Mutating a nanobody against a YdbC family protein

The target was a YdbC family protein from Bacillota, possibly a single domain of it.

Target sequence: MPHTEKQNNDFKFEIVEKIGVLSTDGKGWRKEINLISFNGKTPLIDIRTWSPENRLGKGVTLNETAFNNLIQIIKNKY

Starting nanobody, numbered sequentially along the chain: EVQLVESGGGVVQPGGSLRLSCAASGSISGILFMAWYRQAPGKQRELVALITPSGRTLSADSVKGRFTISRVNAKDTVYLQMNSLRPEDTALYYCYMYRFAGDKLRAYWGQGTLVTVSS

Predicted complex (target, then binder):
Amino acid sequence: MPHTEKQNNDFKFEIVEKIGVLSTDGKGWRKEINLISFNGKTPLIDIRTWSPENRLGKGVTLNETAFNNLIQIIKNKY
Amino acid sequence: EVQLVESGGGVVQPGGSLRLSCAASGSISGILFMAWYRQAPGKQRELVALITPSGRTLSADSVKGRFTISRVNAKDTVYLQMNSLRPEDTALYYCYMYRFAGDKLRAYWGQGTLVTVSS
Repeated sequence: MPHTEKQNNDFKFEIVEKIGVLSTDGKGWRKEINLISFNGKTPLIDIRTWSPENRLGKGVTLNETAFNNLIQIIKNKY
Repeated sequence: EVQLVESGGGVVQPGGSLRLSCAASGSISGILFMAWYRQAPGKQRELVALITPSGRTLSADSVKGRFTISRVNAKDTVYLQMNSLRPEDTALYYCYMYRFAGDKLRAYWGQGTLVTVSS
């Protein structure tokens, strides 16, 4: 059985690659950047929070264009 | 710069096997994963299987237990072993690589190799 991390019923996700921890709060919640496949789809860069028990929290998924634009926007402003 | 070249497609009877190969050229770093996609006539391109540099794999439910993706260590070649082939596996199969090229994400596609499963 693959290491699929489920938060509920039929929803599936797979952390394909752990990239990094951005922050950890006082309750042990981590904000992470990872490569995640949701429902068997193409893995994308994903920035979201995770509970201390590794339950999926709120976040955003960035496709190639959005990630590259994020980097370009920051570089161009600063 | 990365170029992907697939080979190994052909015509096979139901229940048969094929092994697809994808050779990657160029100086390759920053790989997030390599994969095989397929596109049947009139359908959307879909992910078949992927493999990461650490060797982690994922496969579509439709091919689990029949297709195996693998990568030769230290070589830029990815394979898709396809067993127990069915007519619905007939498609153009594409090699894919997702990588960081510097600070930019880049997706690379091969030209595709045709697999036909028919009596």

All structures and binding effects described here were predicted by computation, and none was measured.

Round 1 combined F33Y, R56K and Y98L in the nanobody, and the modelled interaction got stronger. In CDR1, Tyr33 kept the phenylalanine's packing on the target's Leu35 and Pro43 and also reached Val16. In CDR2, Lys56 preserved the arginine's salt bridge to target Glu14 and its hydrogen bond to the Ile15 backbone, but no longer lay against Val16. In CDR3, residue 98 exchanged the target's Glu64 for Leu35, a more natural partner for a nonpolar side chain. No single mutation could be credited, and the triple mutant became the parent.

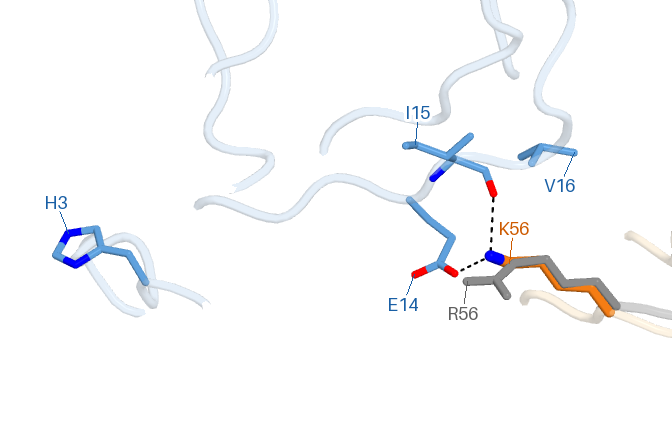
R56K beside target Glu14, Ile15 and Val16, with the old side chain in gray, the new one in orange and target residues in blue. Only one of the repeated predictions is pictured each time, with dashes for its possible hydrogen bonds; the text counts only contacts that most of the models share.

Round 2 tried Y33W, L50E and L98Q, which scored far below the parent. The complex could not be placed reliably, so the new contacts were unknown. The original residues had together covered the target's Val16, Leu35 and Pro43. A bulkier ring, a charge and a polar amide may have been too much for that hydrophobic patch.

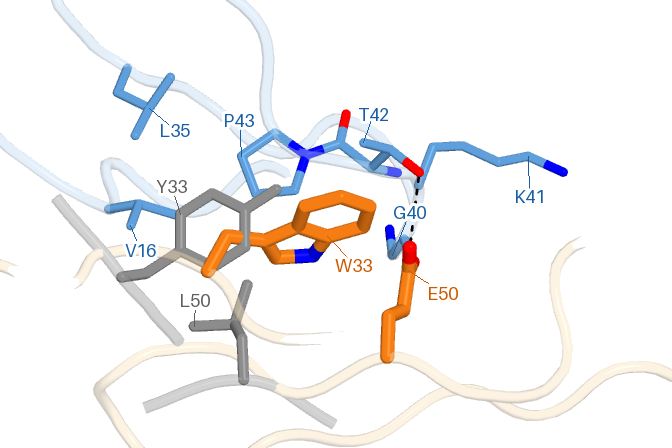
Y33W and L50E with target Val16, Leu35, Thr42 and Pro43.

With Y33K and K104M, round 3 gave a much poorer predicted binder. Met104 in CDR3 lay against the target's Asn68, Ile71 and Gln72, where lysine had only grazed Asn68. Lys33, however, kept only Leu35 of the tyrosine's partners, and the binder's Leu50, Leu58 and Leu98 each lost packing. New contacts from its Leu32 and Thr52 did not compensate. A charge on the hydrophobic patch was a plausible cause, though it was not tested alone.

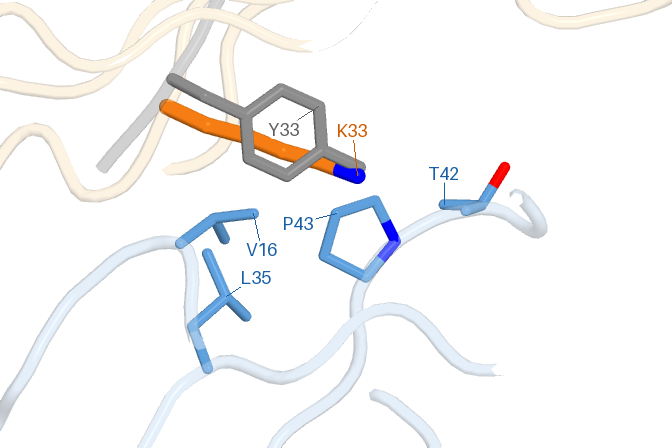
Y33K with target Val16, Leu35 and Pro43.

Round 4 introduced T52I, L98I and L105Y, and the result was far inferior by the score. No trustworthy arrangement of the complex emerged. In the parent, Thr52 rested on target Val16 and Leu98 on Leu35, while Leu105 fitted against Ile45, Glu64 and Phe67 and hydrogen-bonded through its backbone to Asn68. The replacements were all largely nonpolar, which suggested a problem of size or branching.

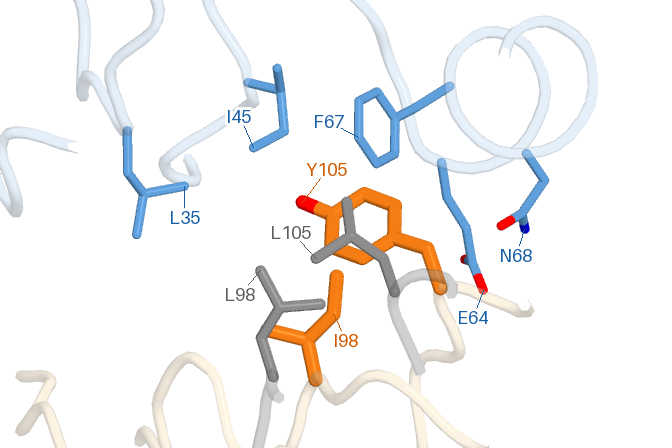
L105Y and L98I with target Leu35, Ile45, Glu64, Phe67 and Asn68.

D103M, in round 5, left the modelled interaction about the same, and the parent was kept. Methionine retained the aspartate's packing on target Ile71 but gave up the salt bridge to Lys75. That ion pair apparently contributed little on balance, as is common where water competes for both charges.

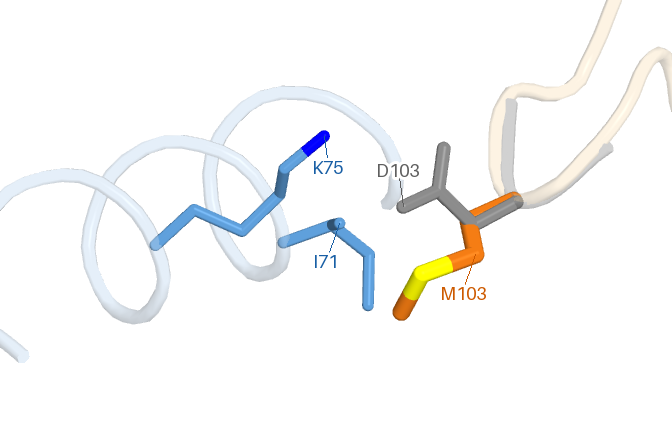
D103M with target Ile71 and Lys75.

Round 6 tested Y33L alone, and it scored below the parent. Leucine still touched the target's Leu35 and Pro43 but fell short of Val16, against which the binder's Lys56 now settled. Hydrophobicity alone therefore seemed insufficient at position 33, where the broad, flat tyrosine ring may have covered the patch better.

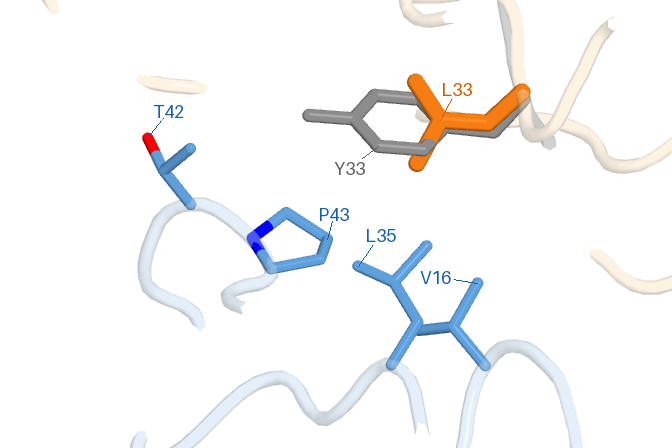
Y33L with target Val16, Leu35 and Pro43.

Round 7 made K104Y and produced a better predicted binder. Where lysine had scarcely met the target's Asn68, tyrosine packed on both Asn68 and Ile71. A ring could plausibly bury more of this helix surface, and the mutation also removed a positive charge from the vicinity of target Lys75. The gain came even though the binder's Tyr33 lost contact with target Val16, and its Leu98 with Leu35. This design became the parent.

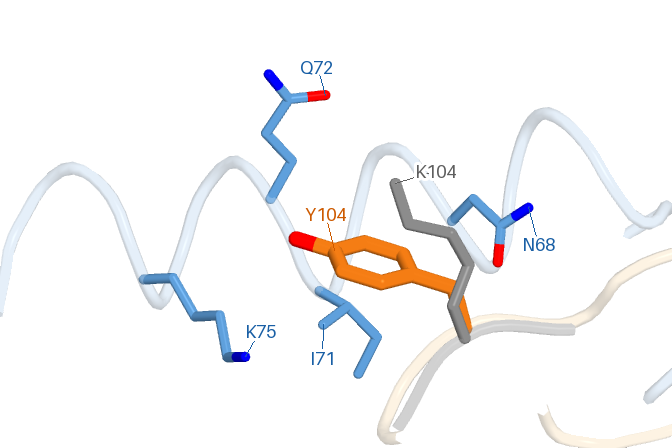
K104Y with target Asn68, Ile71, Gln72 and Lys75.

In round 8, Y104F and A107S together made the modelled interaction stronger. Phe104 extended the ring's contacts along the target helix, adding Gln72 and Lys75 to Asn68 and Ile71. Ser107, also in CDR3, kept the alanine's backbone hydrogen bond to target Glu64 and added another, as a small hydroxyl side chain can beside a carboxylate. The binder's Tyr33 and Leu98 regained their lost contacts, while its Asp103 stopped packing on Lys75 but kept the salt bridge. Both mutations were carried forward, with their separate shares unresolved.

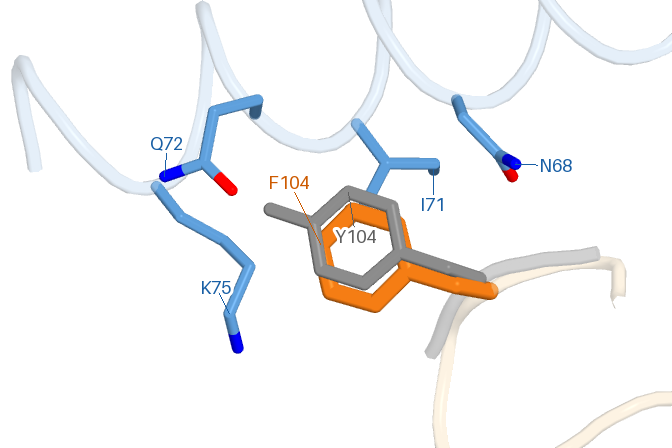
Y104F with target Asn68, Ile71, Gln72 and Lys75.

Round 9 placed P53D in CDR2, and the design scored level with the parent, which stayed. Neither proline nor aspartate made a lasting contact with the target, which probably explained the tolerance. The binder's Tyr33 slipped off target Val16 at no evident cost, so that contact alone was not decisive.

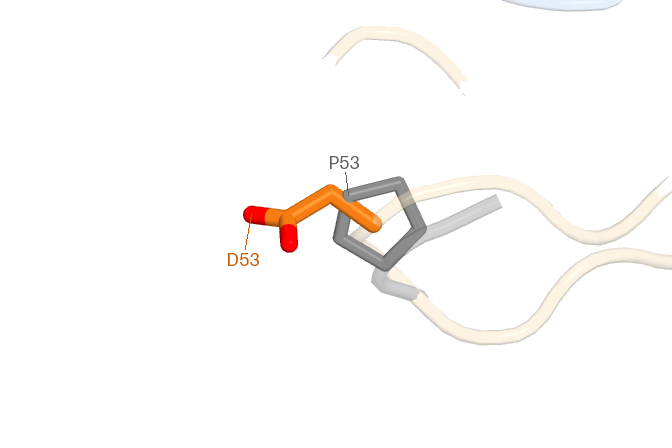
P53D, with no target residue near enough to be drawn.

The mutation in round 10 was L58I, and predicted binding was essentially unchanged. Isoleucine lay against the target's Glu14 just as leucine had. This CDR2 position seemed indifferent to branching in an aliphatic side chain of the same size, and the parent kept its leucine.

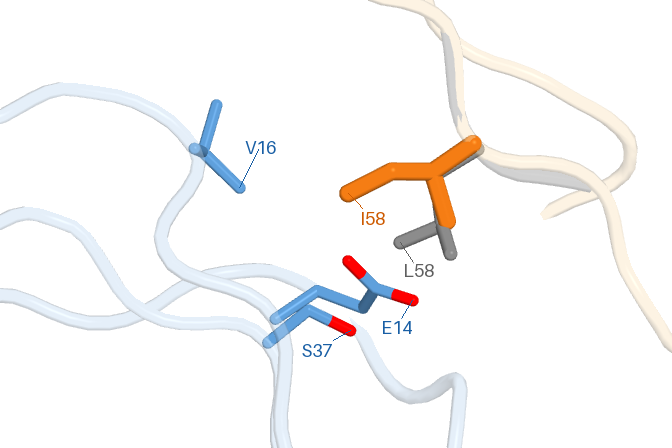
L58I with target Glu14, Val16 and Ser37.

Round 11 brought together T52S, L58I and F104Y, giving a design comparable by the score that was not adopted. Ser52 still touched target Val16, and Ile58 still touched Glu14. Tyr104 traded packing on Lys75 for a hydrogen bond to Gln72, and the binder's Leu32 and Lys56 picked up packing on target Glu17 and Glu14, respectively. Either ring appeared workable at 104. This hinted that Ser107 had mattered in round 8, although the accompanying mutations prevented a clean comparison.

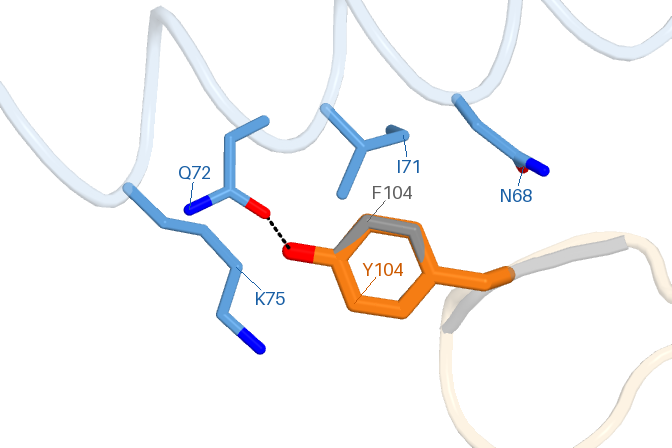
F104Y with target Asn68, Ile71, Gln72 and Lys75.

L58P, F104E and S107D followed in round 12, and the modelled interaction got much weaker. Pro58 stayed against target Glu14, though proline could have strained the binder's backbone. Glu104 abandoned nearly all of the ring's packing and only brushed Asn68. Asp107 kept the backbone hydrogen bond to target Glu64 but replaced the serine's additional bond with a nearby like charge. Lost burial and repulsion probably both contributed.

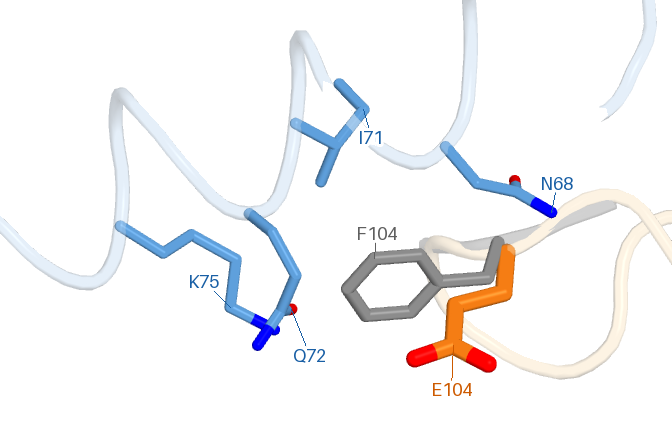
F104E with target Asn68, Ile71, Gln72 and Lys75.

Round 13 changed one residue, L98D, and yielded a poorer predicted binder. Aspartate gave up the leucine's packing on target Leu35 and set a negative charge near Glu64. Elsewhere, the binder's Lys56 replaced Tyr33 against target Val16. An acid seemed doubly unsuited to a site lying between a hydrophobic side chain and another acid.

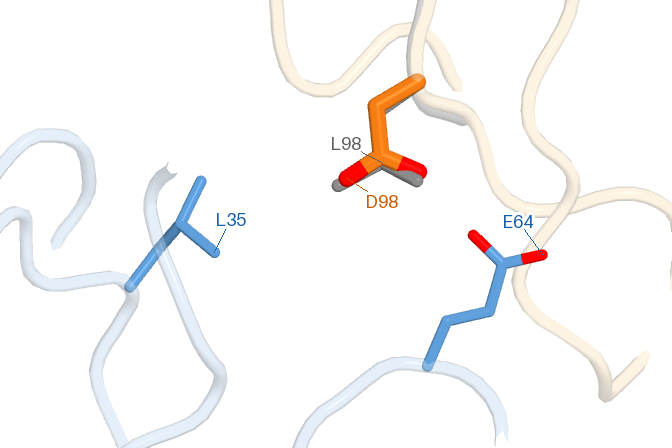
L98D with target Leu35 and Glu64.

The round 14 design carried F104L, R106K and S107R, and it was inferior to the parent by the score. Leu104 held on to the target's Asn68 and Ile71 but did not reach Gln72 or Lys75. Lys106 lost the arginine's already marginal contact with Glu64. Arg107 lay against Glu64 without the serine's hydrogen bonds and, despite its opposite charge, formed no salt bridge. The smaller footprint at 104, the missing bonds at 107, or both could have been responsible.

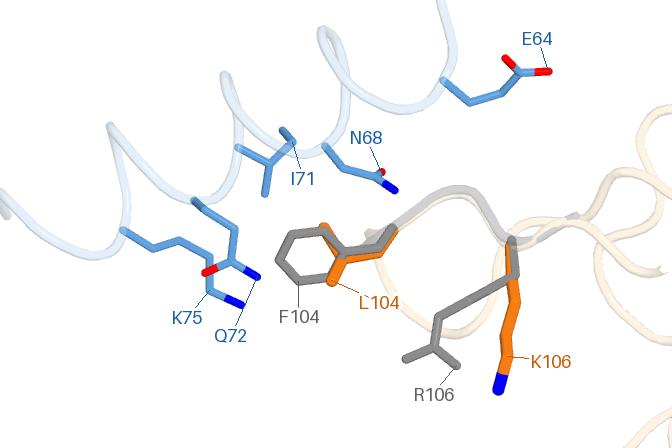
F104L and R106K with target Glu64, Asn68, Ile71, Gln72 and Lys75.

Round 15 applied L50E, T52N and D103E and scored far below the parent. The nanobody docked differently. Glu50 had no steady partner in place of the target's Val16 and Pro43, and Asn52 left Val16 to graze Phe67. Glu103 moved from target Lys75 to Leu22, Ser23 and Lys31, forming hydrogen bonds and a new salt bridge that did not rescue the design. As in round 2, a charge at position 50 accompanied loss of the parent's binding arrangement, though again alongside other mutations.

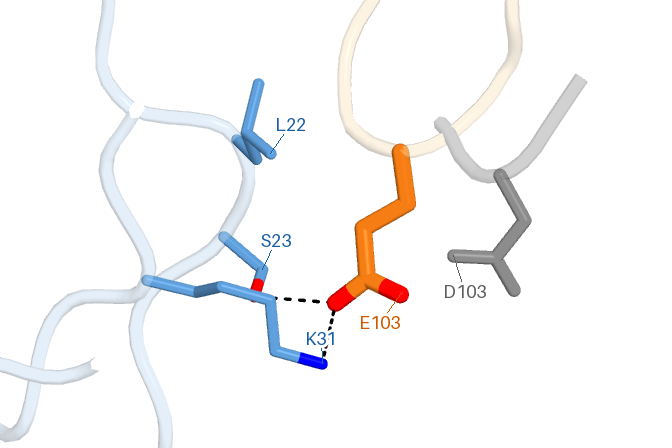
D103E with target Leu22, Ser23 and Lys31, the old binder being laid onto the new pose.

L58Y stood alone in round 16, and the modelled interaction became much weaker. Leucine had packed on the target's Glu14, whereas tyrosine only skimmed Glu14 and Gly40. Since isoleucine had been tolerated, the larger, rigid ring may have fitted poorly, but the contacts did not fully explain so large a loss.

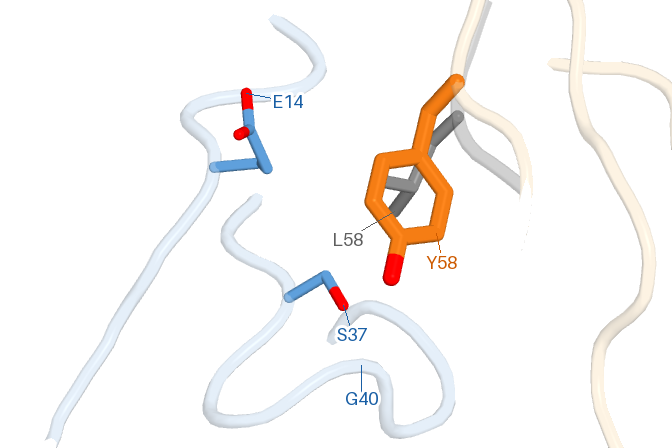
L58Y with target Glu14, Ser37 and Gly40.

Round 17 paired Y33F with S107K, and the outcome was a poorer predicted binder. Phe33 kept the target's Leu35 and Pro43 but lost Val16. Lys107, like arginine before it, rested on target Glu64 without the serine's hydrogen bonds. Their loss was a reasonable suspect, because the Val16 contact had been dispensable in round 9, but the two mutations were not separated.

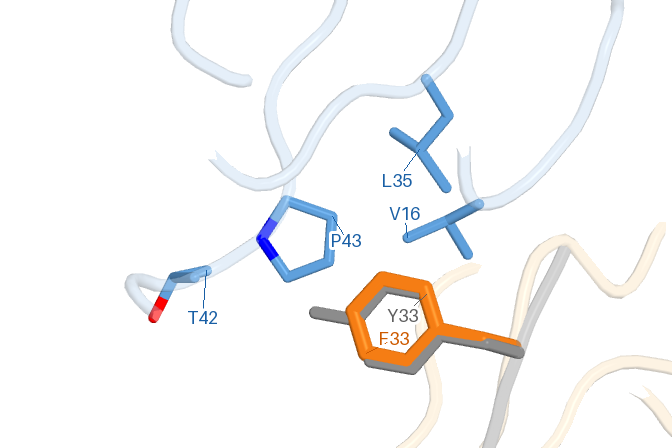
Y33F with target Val16, Leu35 and Pro43.

In round 18, the combination of Y96N, L98N and L105R scored below the parent. Asn96 lost the tyrosine's faint contact with target Glu64, and Asn98 exchanged packing on Leu35 for a hydrogen bond to Glu64. Arg105 reproduced the leucine's contacts with Ile45, Glu64, Phe67 and Asn68, presumably using its aliphatic stem and backbone. The binder's Lys56 again replaced Tyr33 against target Val16. A polar residue at 98 and a charge in the largely nonpolar site of 105 were both possible costs.

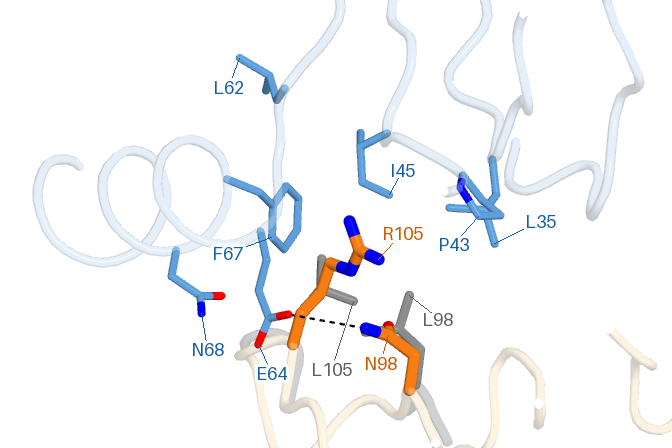
L105R and L98N with target Leu35, Ile45, Glu64, Phe67 and Asn68.

Round 19 examined L98F, which made no appreciable difference to the modelled interaction, so leucine stayed. Phenylalanine preserved the packing on target Leu35 and also touched Glu64. The position evidently had room for a ring, but the extra contact brought no clear benefit.

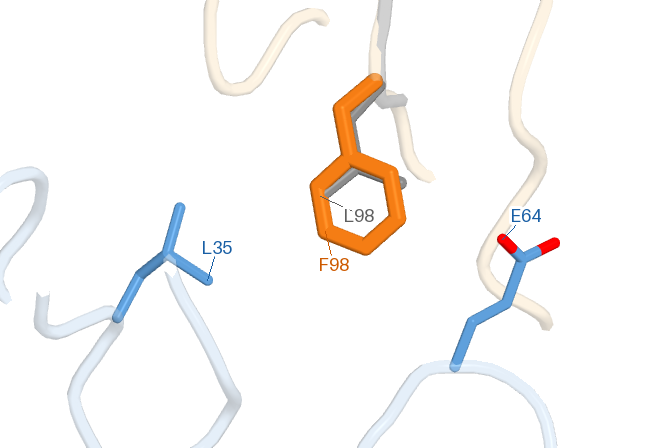
L98F with target Leu35 and Glu64.

The best design overall was the parent established in round 8. It differed from the start by F33Y, R56K, Y98L, K104F and A107S and was a far better predicted binder, although confidence in its modelled interface was only moderate.

Final sequence: EVQLVESGGGVVQPGGSLRLSCAASGSISGILYMAWYRQAPGKQRELVALITPSGKTLSADSVKGRFTISRVNAKDTVYLQMNSLRPEDTALYYCYMLRFAGDFLRSYWGQGTLVTVSS

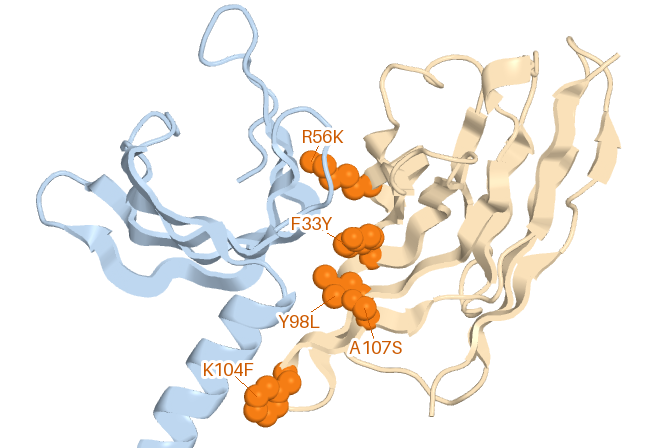
The whole final complex, with the target in pale blue, the binder in pale orange and the side chains that differ from the start as orange spheres.

Taken together, the predictions favored a binder that covered two largely hydrophobic areas of the target. On the patch formed by target Val16, Leu35 and Pro43, they favored tyrosine at binder position 33, leucine at 50, a small residue such as threonine or serine at 52, and leucine or phenylalanine at 98. Along the target helix from Glu64 to Lys75, they favored an aromatic ring at 104, the one gain traced to a single mutation. Beside it, the binder's Leu105 and the never-varied Phe100 packed on target Phe67.

Around these areas, the best models had serine at 107 hydrogen-bonding to target Glu64, lysine at 56 bonding to the Ile15 backbone, and leucine or isoleucine at 58 against Glu14. The unaltered framework added a hydrogen bond from Tyr37 to target Thr42 and a salt bridge from Asp61 to target Lys12. Position 53 tolerated aspartate, and the salt bridge from 103 appeared optional.

Among single mutations, the predictions disfavored leucine at 33, tyrosine at 58 and an acid at 98. Less certainly, because they came in combinations, they also disfavored charges at 33, 50, 104 and 107, polar amides at 98, and larger side chains at 52 and 105. Well-fitted nonpolar packing generally fared better in these models than added charge.